Editing a nanobody against a cyanobacterial ATPase

The target was an ATPase from Cyanophyceae, or possibly one domain of it: MTTNPESESQVAVSPETDALVEQEMAGQDVDLKRETKALIEAIKKRAQSEIQAARDLTREAYLAAVRRARESIEETKLIDPDRLEQSVQLIQQEAQKNWQSIADEIPRWGDRLTEAAKAAWTVLTQSQQSQSDNSDS

The starting nanobody, numbered sequentially along the chain: QVQLQESGGGLVEAGGSLRLSCLGSGLISIFSSMGWFRQAPGKEREFVASISWFSGRTNYADSVKGRFTISRDNAKNTVYLQMSSLKPEDTAVYYCAGSILFLPPVWGQGTQVTVSS

This is the structural model for those sequences.
């Protein structure tokens, strides 16, 4: 039975998100942590893109965008509500402790944060599952 | 883009059971989550159940909790909805859906379930 060290390194997950989840969810299931990391990155990049487009790079605007992103996902009903709630709580905690770091991630112009969020989720959901079996097992 | 196709619908007596299947034309692992919705005539489409790809956690509408079970079989590239203790109000077209975050869900064509007394 092989372990999956790639799930901990997450190709599209920032080091800050990886560390936050590993610290706050220490000892929890690996797949649960992977889902939480992916949700956090997707929501953060969506919220950062929204405040970048609005030219309002404040913590308050960021947290409002996080709530809108959460509501959008929650309305689909397709994402586990517990994972979504925990993801939002961790994003809020990060924003309280490290707002300048989050703000520094936001490019001043021309970036495709929304596309990066979609790409990050796709890579995370595909890389662990496609790696696990079909070609050899 | 992966296409979803439902099957297993039909006519069943109240109190009976039915299993719906949702098969993907490509790997369904691209979805962060998959689920079932239903639409009765003249009603809006409503959520029934969902399953998360990584954790396997499930979520259910209150109206079906304890009676319906969502599951998946990765080897068959299929998601199931096991329905039991069916009631006439469960009568609807059932749709499978897959979610990629911040994109519109991918929908199947739907399968009719009719519960008679």
């Amino acid at each position: 039975m092989t372990t999956n060290p790639e799930s901990e390194s997450q190709v599209a997950v920032s080091p800050e998100t990886d560390a936050l989840v590993e610290q706050e969810m220490a000892g929890q299931d690996v797949d649960l942590k992977r889902e939480t990391k992916a949700l956090i990155e997707a929501i953060k990049k969506r919220a950062q893109s929204e405040i970048q487009a609005a030219r309002d790079l404040t913590r308050e605007a960021y947290l409002a965008a996080v709530r809108r992103a959460r509501e959008s996902i929650e309305e689909t009903k397709l994402i586990d509500p517990d994972r979504l709630e925990q993801s939002v709580q961790l994003i809020q905690q990060e924003a309280q402790k490290n707002w300048q770091s989050i703000a520094d991630e936001i490019p001043r112009w021309g970036d495709r944060l929304t596309e990066a969020a979609k790409a990050a989720w796709t890579v995370l959901t595909q890389s662990q599952q496609s790696q696990s079996d079909n070609s050899d097992s | 883009q992966v296409q979803l196709q439902e099957s297993g619908g039909g006519l069943v007596e109240a109190g009976g059971s039915l299993r719906l299947s949702c098969l993907g034309s490509g790997l369904i692992s691209i979805f962060s989550s998959m689920g079932w919705f239903r639409q009765a005539p003249g009603k809006e489409r409503e959520f029934v159940a969902s399953i998360s790809w990584f954790s396997g956690r499930t979520n259910y509408a209150d109206s079906v909790k304890g009676r319906f079970t969502i599951s998946r079989d990765n080897a068959k590239n299929t998601v199931y909805l096991q329905m039991s203790s069916l009631k006439p109000e469960d009568t609807a077209v059932y749709y499978c859906a897959g979610s990629i975050l911040f994109l519109p869900p991918v929908w199947g064509q739907g399968t009719q379930v009719t519960v008679s007394s």

All structures and outcomes here were computed by a structure prediction model, so real binding may differ.

Round one put tryptophan in place of the binder's Ser33, which was predicted to be severely damaging. This CDR1 serine had rested against the target's Leu78 and hydrogen bonded to its backbone. With tryptophan, the model found no reliable docking arrangement, probably because the large ring could not fit so close to the target's loop.

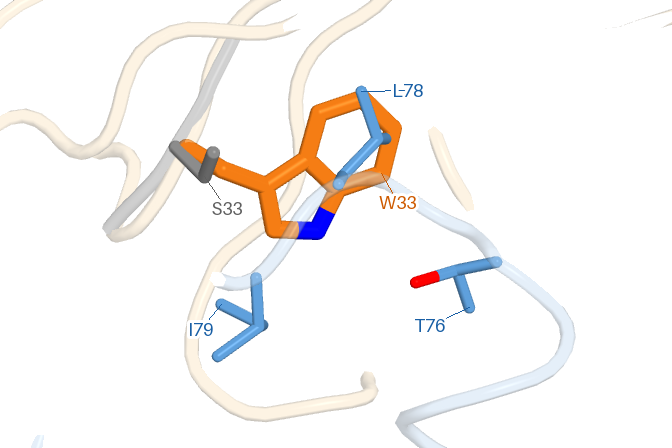
Tryptophan (orange) in place of Ser33 (gray), overlaid on the earlier pose beside target Thr76, Leu78 and Ile79 (blue). Only one of the repeated predictions is pictured each time, with dashes for its possible hydrogen bonds; the text follows the consensus of the predictions, so the two can differ.

Proline in place of Ser99, in CDR3, was also predicted to be very damaging. The serine had leaned on the same target leucine, and the variant could not be placed with confidence. Proline restricts the backbone and removes a hydroxyl, either of which might have unsettled the loop.

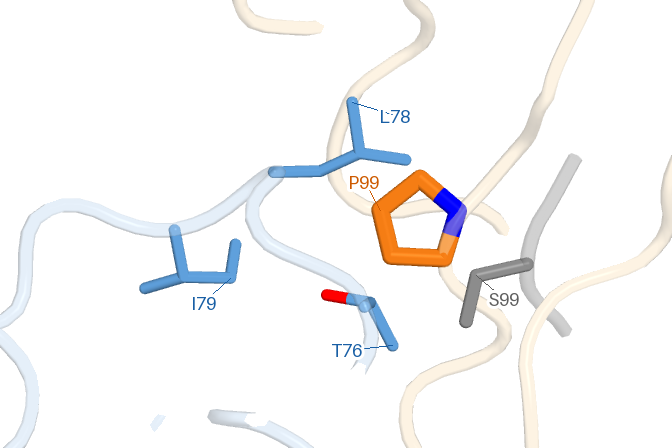
Proline in place of Ser99, with target Thr76, Leu78 and Ile79.

Round three combined glutamate in place of Ser50 with isoleucine in place of Phe102, and was predicted to be highly damaging. Ser50, in CDR2, had contacted the target's Leu78, while Phe102, in CDR3, had lain across the target's helical residues Ala42, Ile43, Arg46, Ala69 and Ile73. No credible complex remained. A charge beside a leucine could be responsible, as could losing a broad aromatic surface.

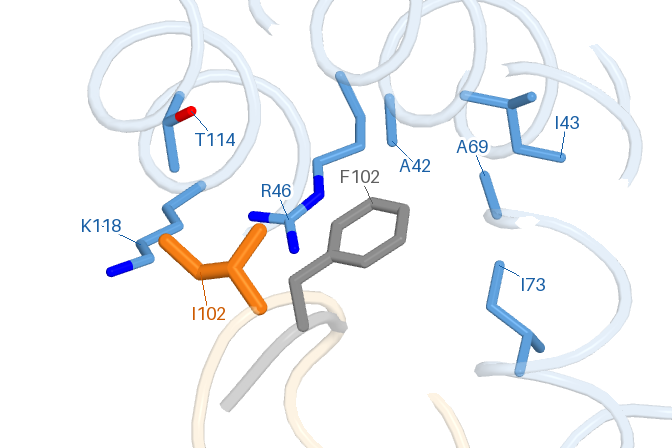
Isoleucine in place of Phe102, overlaid near target Ala42, Ile43, Arg46, Ala69 and Ile73.

Tryptophan in place of Ile100 was predicted to be strongly damaging, leaving the docking uncertain. This CDR3 isoleucine had made no consistent contact with the target, so the contacts did not explain the result.

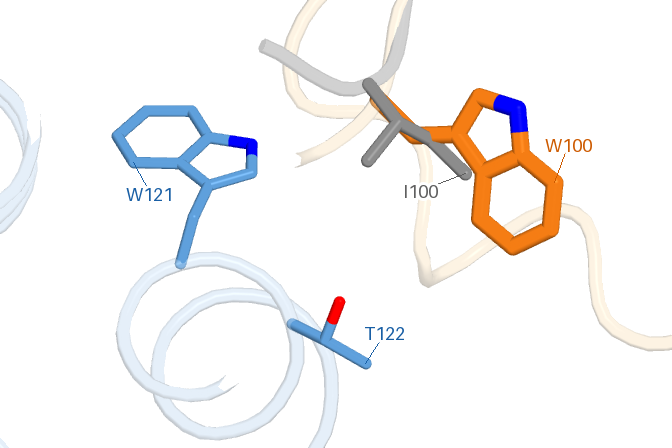
Tryptophan in place of Ile100, overlaid near target Trp121 and Thr122.

Round five, with threonine in place of Ser32 and tyrosine in place of Gly35, both in CDR1, was predicted to be severely damaging. Ser32 had had no regular partner, and Gly35 had only grazed the target's Leu78. The variant had no dependable pose. Tyrosine may have filled space the leucine needed, though the two edits could not be judged separately.

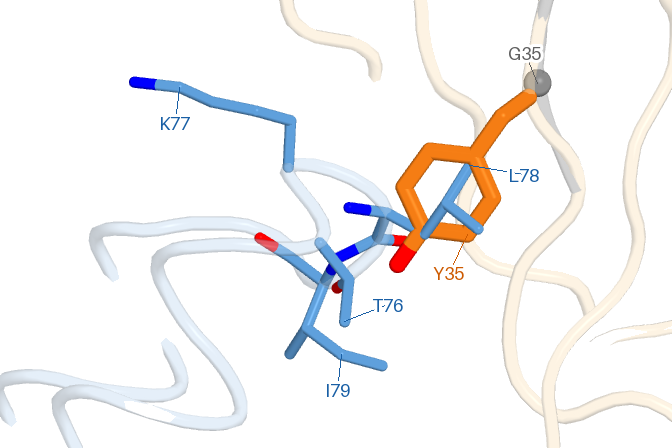
Tyrosine in place of Gly35, overlaid near target Thr76, Lys77, Leu78 and Ile79.

Alanine in place of Pro105 was predicted to be very damaging too. The proline had only brushed the target's Leu78, yet without it the model could not settle on a complex. Its rigid ring may have helped hold CDR3 in shape.

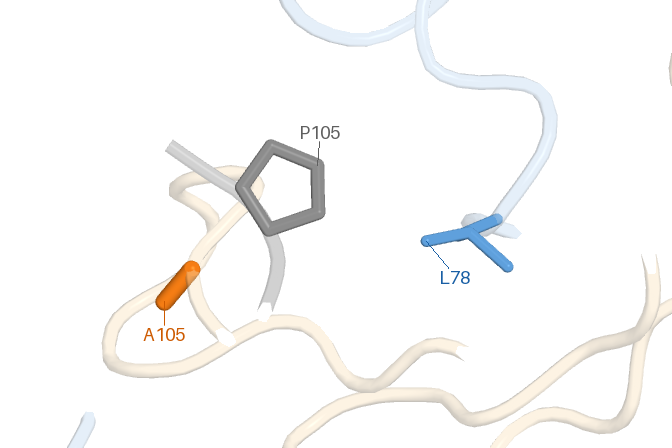
Alanine in place of Pro105, overlaid beside target Leu78.

In round seven, leucine in place of Met34 was predicted to be tolerated, with essentially no change. Both side chains are hydrophobic and similar in size, and at this CDR1 position both made only marginal contact with the target's Leu78. The edit was not kept, so the starting sequence remained the best design so far.

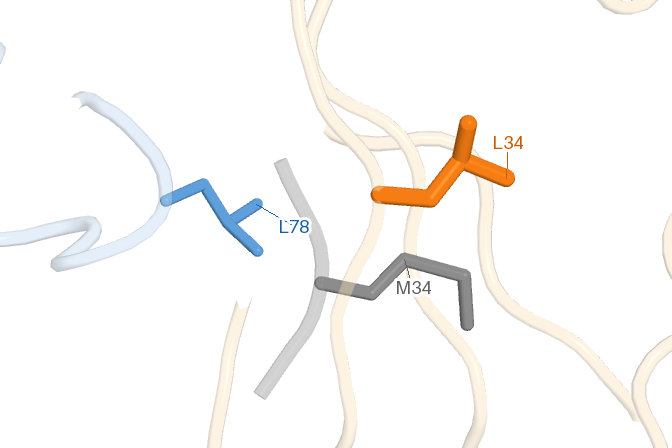
Leucine in place of Met34, with target Leu78.

Threonine in place of Ser33 was predicted to be severely damaging. Threonine keeps the hydroxyl and adds just a methyl group, but the serine's close fit and hydrogen bond to the target's Leu78 gave way to an uncertain pose. Together with the tryptophan result, this suggested there was almost no spare room here.

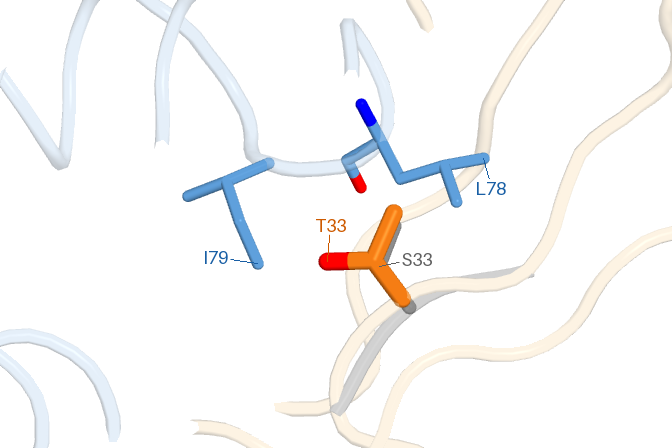
Threonine in place of Ser33, overlaid beside target Leu78 and Ile79.

Round nine placed asparagine at Gly98, in CDR3, and was predicted to be highly damaging. The glycine had been at the fringe of the target's Leu78, and the variant did not dock convincingly. So faint a contact explained little, although the loop may have needed glycine's small size or backbone freedom.

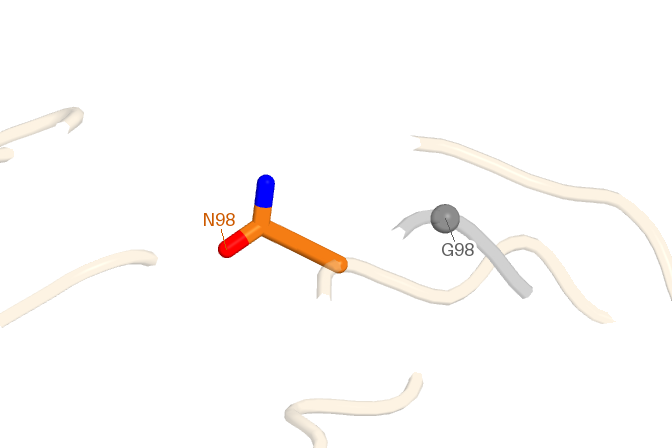
Asparagine in place of Gly98, with no target residue close enough to show.

Serine in place of Phe54, in CDR2, was predicted to be strongly advantageous. The phenylalanine had only skimmed the target's Arg34. The serine lightly touched Arg34, Glu35 and Ala38, and the binder's neighboring Ser55 gained contact with the target's Asp31. A small polar residue plausibly suited this charged stretch of helix better than a bulky, largely unused ring. This became the best design so far and the base for further edits.

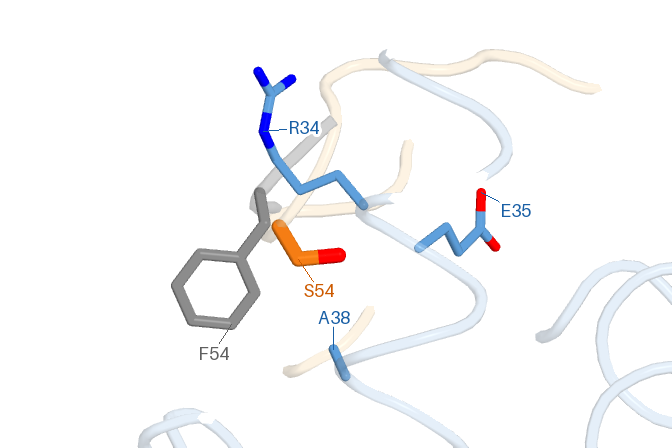
Serine in place of Phe54, with the old binder overlaid on the new pose near target Arg34, Glu35 and Ala38.

In round eleven, leucine in place of Ser99 was predicted to be very damaging. Leucine might seem a natural partner for the target's Leu78, which the serine had contacted, but no trustworthy pose emerged. With proline also failing, the position appeared to need serine's compactness, its hydroxyl, or both.

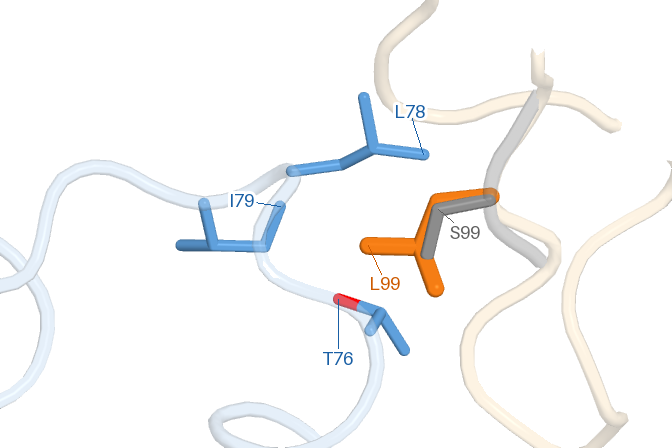
Leucine in place of Ser99, overlaid near target Thr76, Leu78 and Ile79.

Phenylalanine in place of Ser32, together with threonine in place of Leu103, was predicted to be plainly advantageous. Ser32 had by then been in faint contact with the target's Ser9, whereas the new ring nestled against the target's Glu35, Ala38, Leu39 and Ile79. Position 103, in CDR3, only grazed the target's Thr76 before and after. The binder's Ser99 also gained contact with that threonine, and its Leu101 with the target's Leu39. Covering a mostly hydrophobic patch was a plausible source of the gain, but neither edit was tested alone. Both were carried forward in the best design so far.

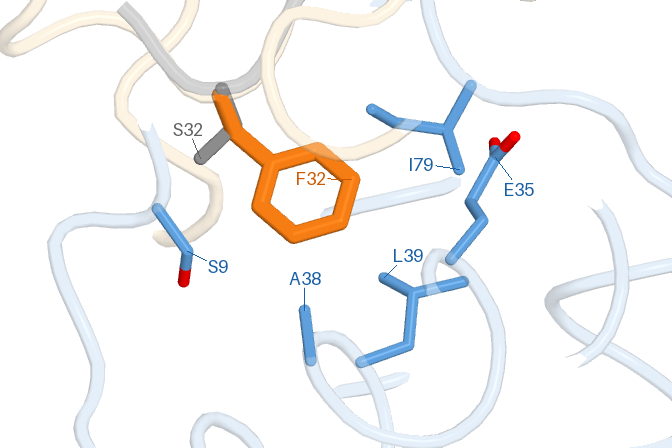
Phenylalanine in place of Ser32, with target Ser9, Glu35, Ala38, Leu39 and Ile79.

Round thirteen paired lysine in place of Arg57 with phenylalanine in place of Leu101, and was predicted to be clearly damaging. Arg57, in CDR2, had lain against the target's Asp31 and Leu32 and formed salt bridges with Glu35 and Asp80, despite the like charge of nearby Arg83. Lysine bridged to Asp80 and Asp82 instead. Position 101 kept the target's Leu39 but exchanged Ile73 and Ile79 for Ala42. The binder shifted, gaining contacts with the target's Arg34, Lys77 and Leu78, while its Ser99 and Pro105 lost hold of Thr76. The new contacts apparently did not make up for the old.

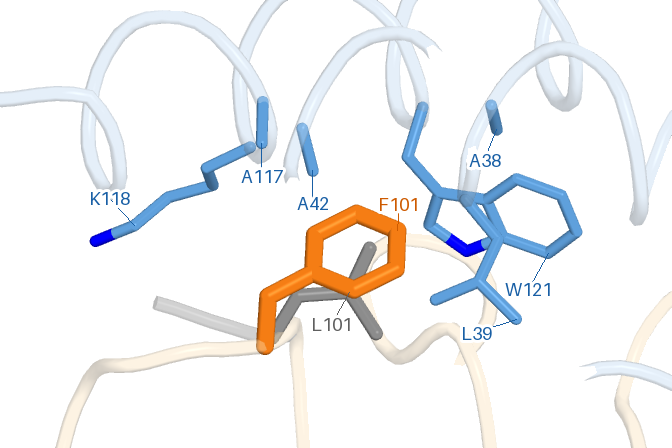
Phenylalanine in place of Leu101, with the old binder overlaid on the new pose near target Ala38, Leu39, Ala42 and Trp121.

On its own, lysine in place of Arg57 was again predicted to be clearly damaging. It retained contact with the target's Leu32 but made no salt bridges. The binder's Ser54 settled against the target's Arg34, while its Phe32 came away from Glu35, Leu39 and Ile79. Positive charge alone seemed insufficient, perhaps because arginine's broad guanidinium group could span Glu35 and Asp80, which lysine did in neither variant.

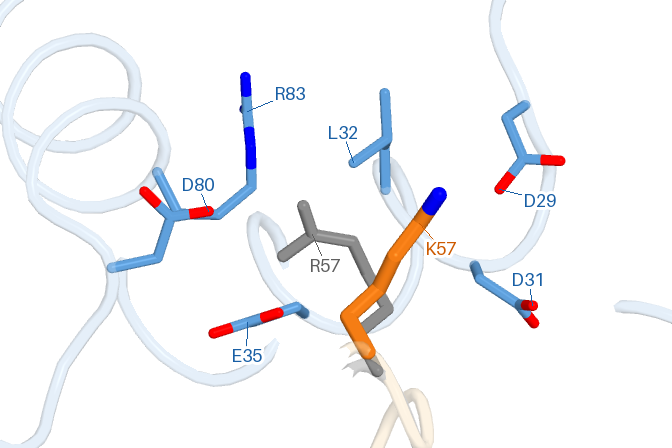
Lysine in place of Arg57, with target Asp31, Leu32, Glu35, Asp80 and Arg83.

Valine in place of Gly35, combined with isoleucine in place of Phe102, was predicted to be severely damaging. The glycine had sat at the edge of the target's Leu78 and the phenylalanine had covered its helical patch, but the variant had no convincing pose. Crowding or lost hydrophobic contact could explain this, and neither position was ever edited alone.

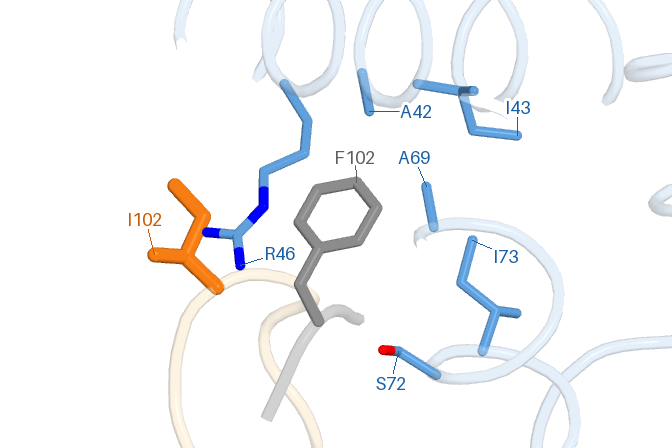
Isoleucine in place of Phe102, overlaid near target Ala42, Ile43, Arg46, Ala69, Ser72 and Ile73.

The best design overall came from round twelve, carrying Phe32, Ser54 and Thr103. It had a confidently modelled interface and was predicted to be far better than the start.

Its sequence was: QVQLQESGGGLVEAGGSLRLSCLGSGLISIFFSMGWFRQAPGKEREFVASISWSSGRTNYADSVKGRFTISRDNAKNTVYLQMSSLKPEDTAVYYCAGSILFTPPVWGQGTQVTVSS

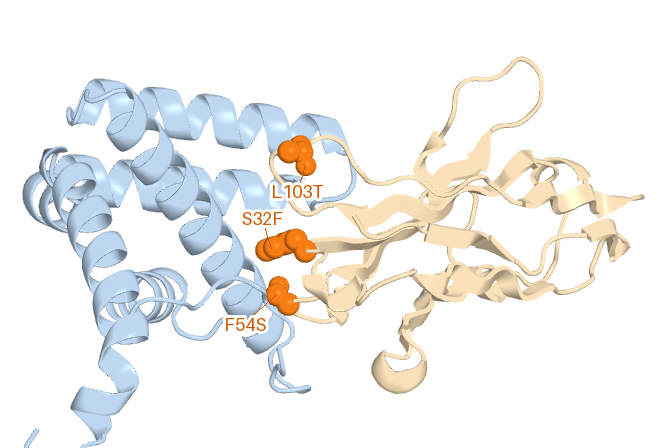
The final complex, with the target pale blue, the binder pale orange and the changed side chains as orange spheres.

The predictions favored a binder that closely surrounds the target's Leu78, using Ser33, Phe37, Ser99 and Pro105. Serine was preferred at 33 and 99, as were Gly98 and Ile100 in CDR3 and, less certainly, Gly35. The larger hydrophobic contacts came from the binder's Phe32 and Leu101 against the target's Leu39 and Ile79, and from Phe102 between the helices around Ile43 and Ile73, though none of these was tested in isolation. At the charged edge, the model favored a small polar residue at 54, Ser55 hydrogen bonding to the target's Glu35, and arginine at 57 bridging Glu35 and Asp80. It argued against added bulk around the target's Leu78, replacing the binder's Pro105, and treating lysine as a stand-in for Arg57.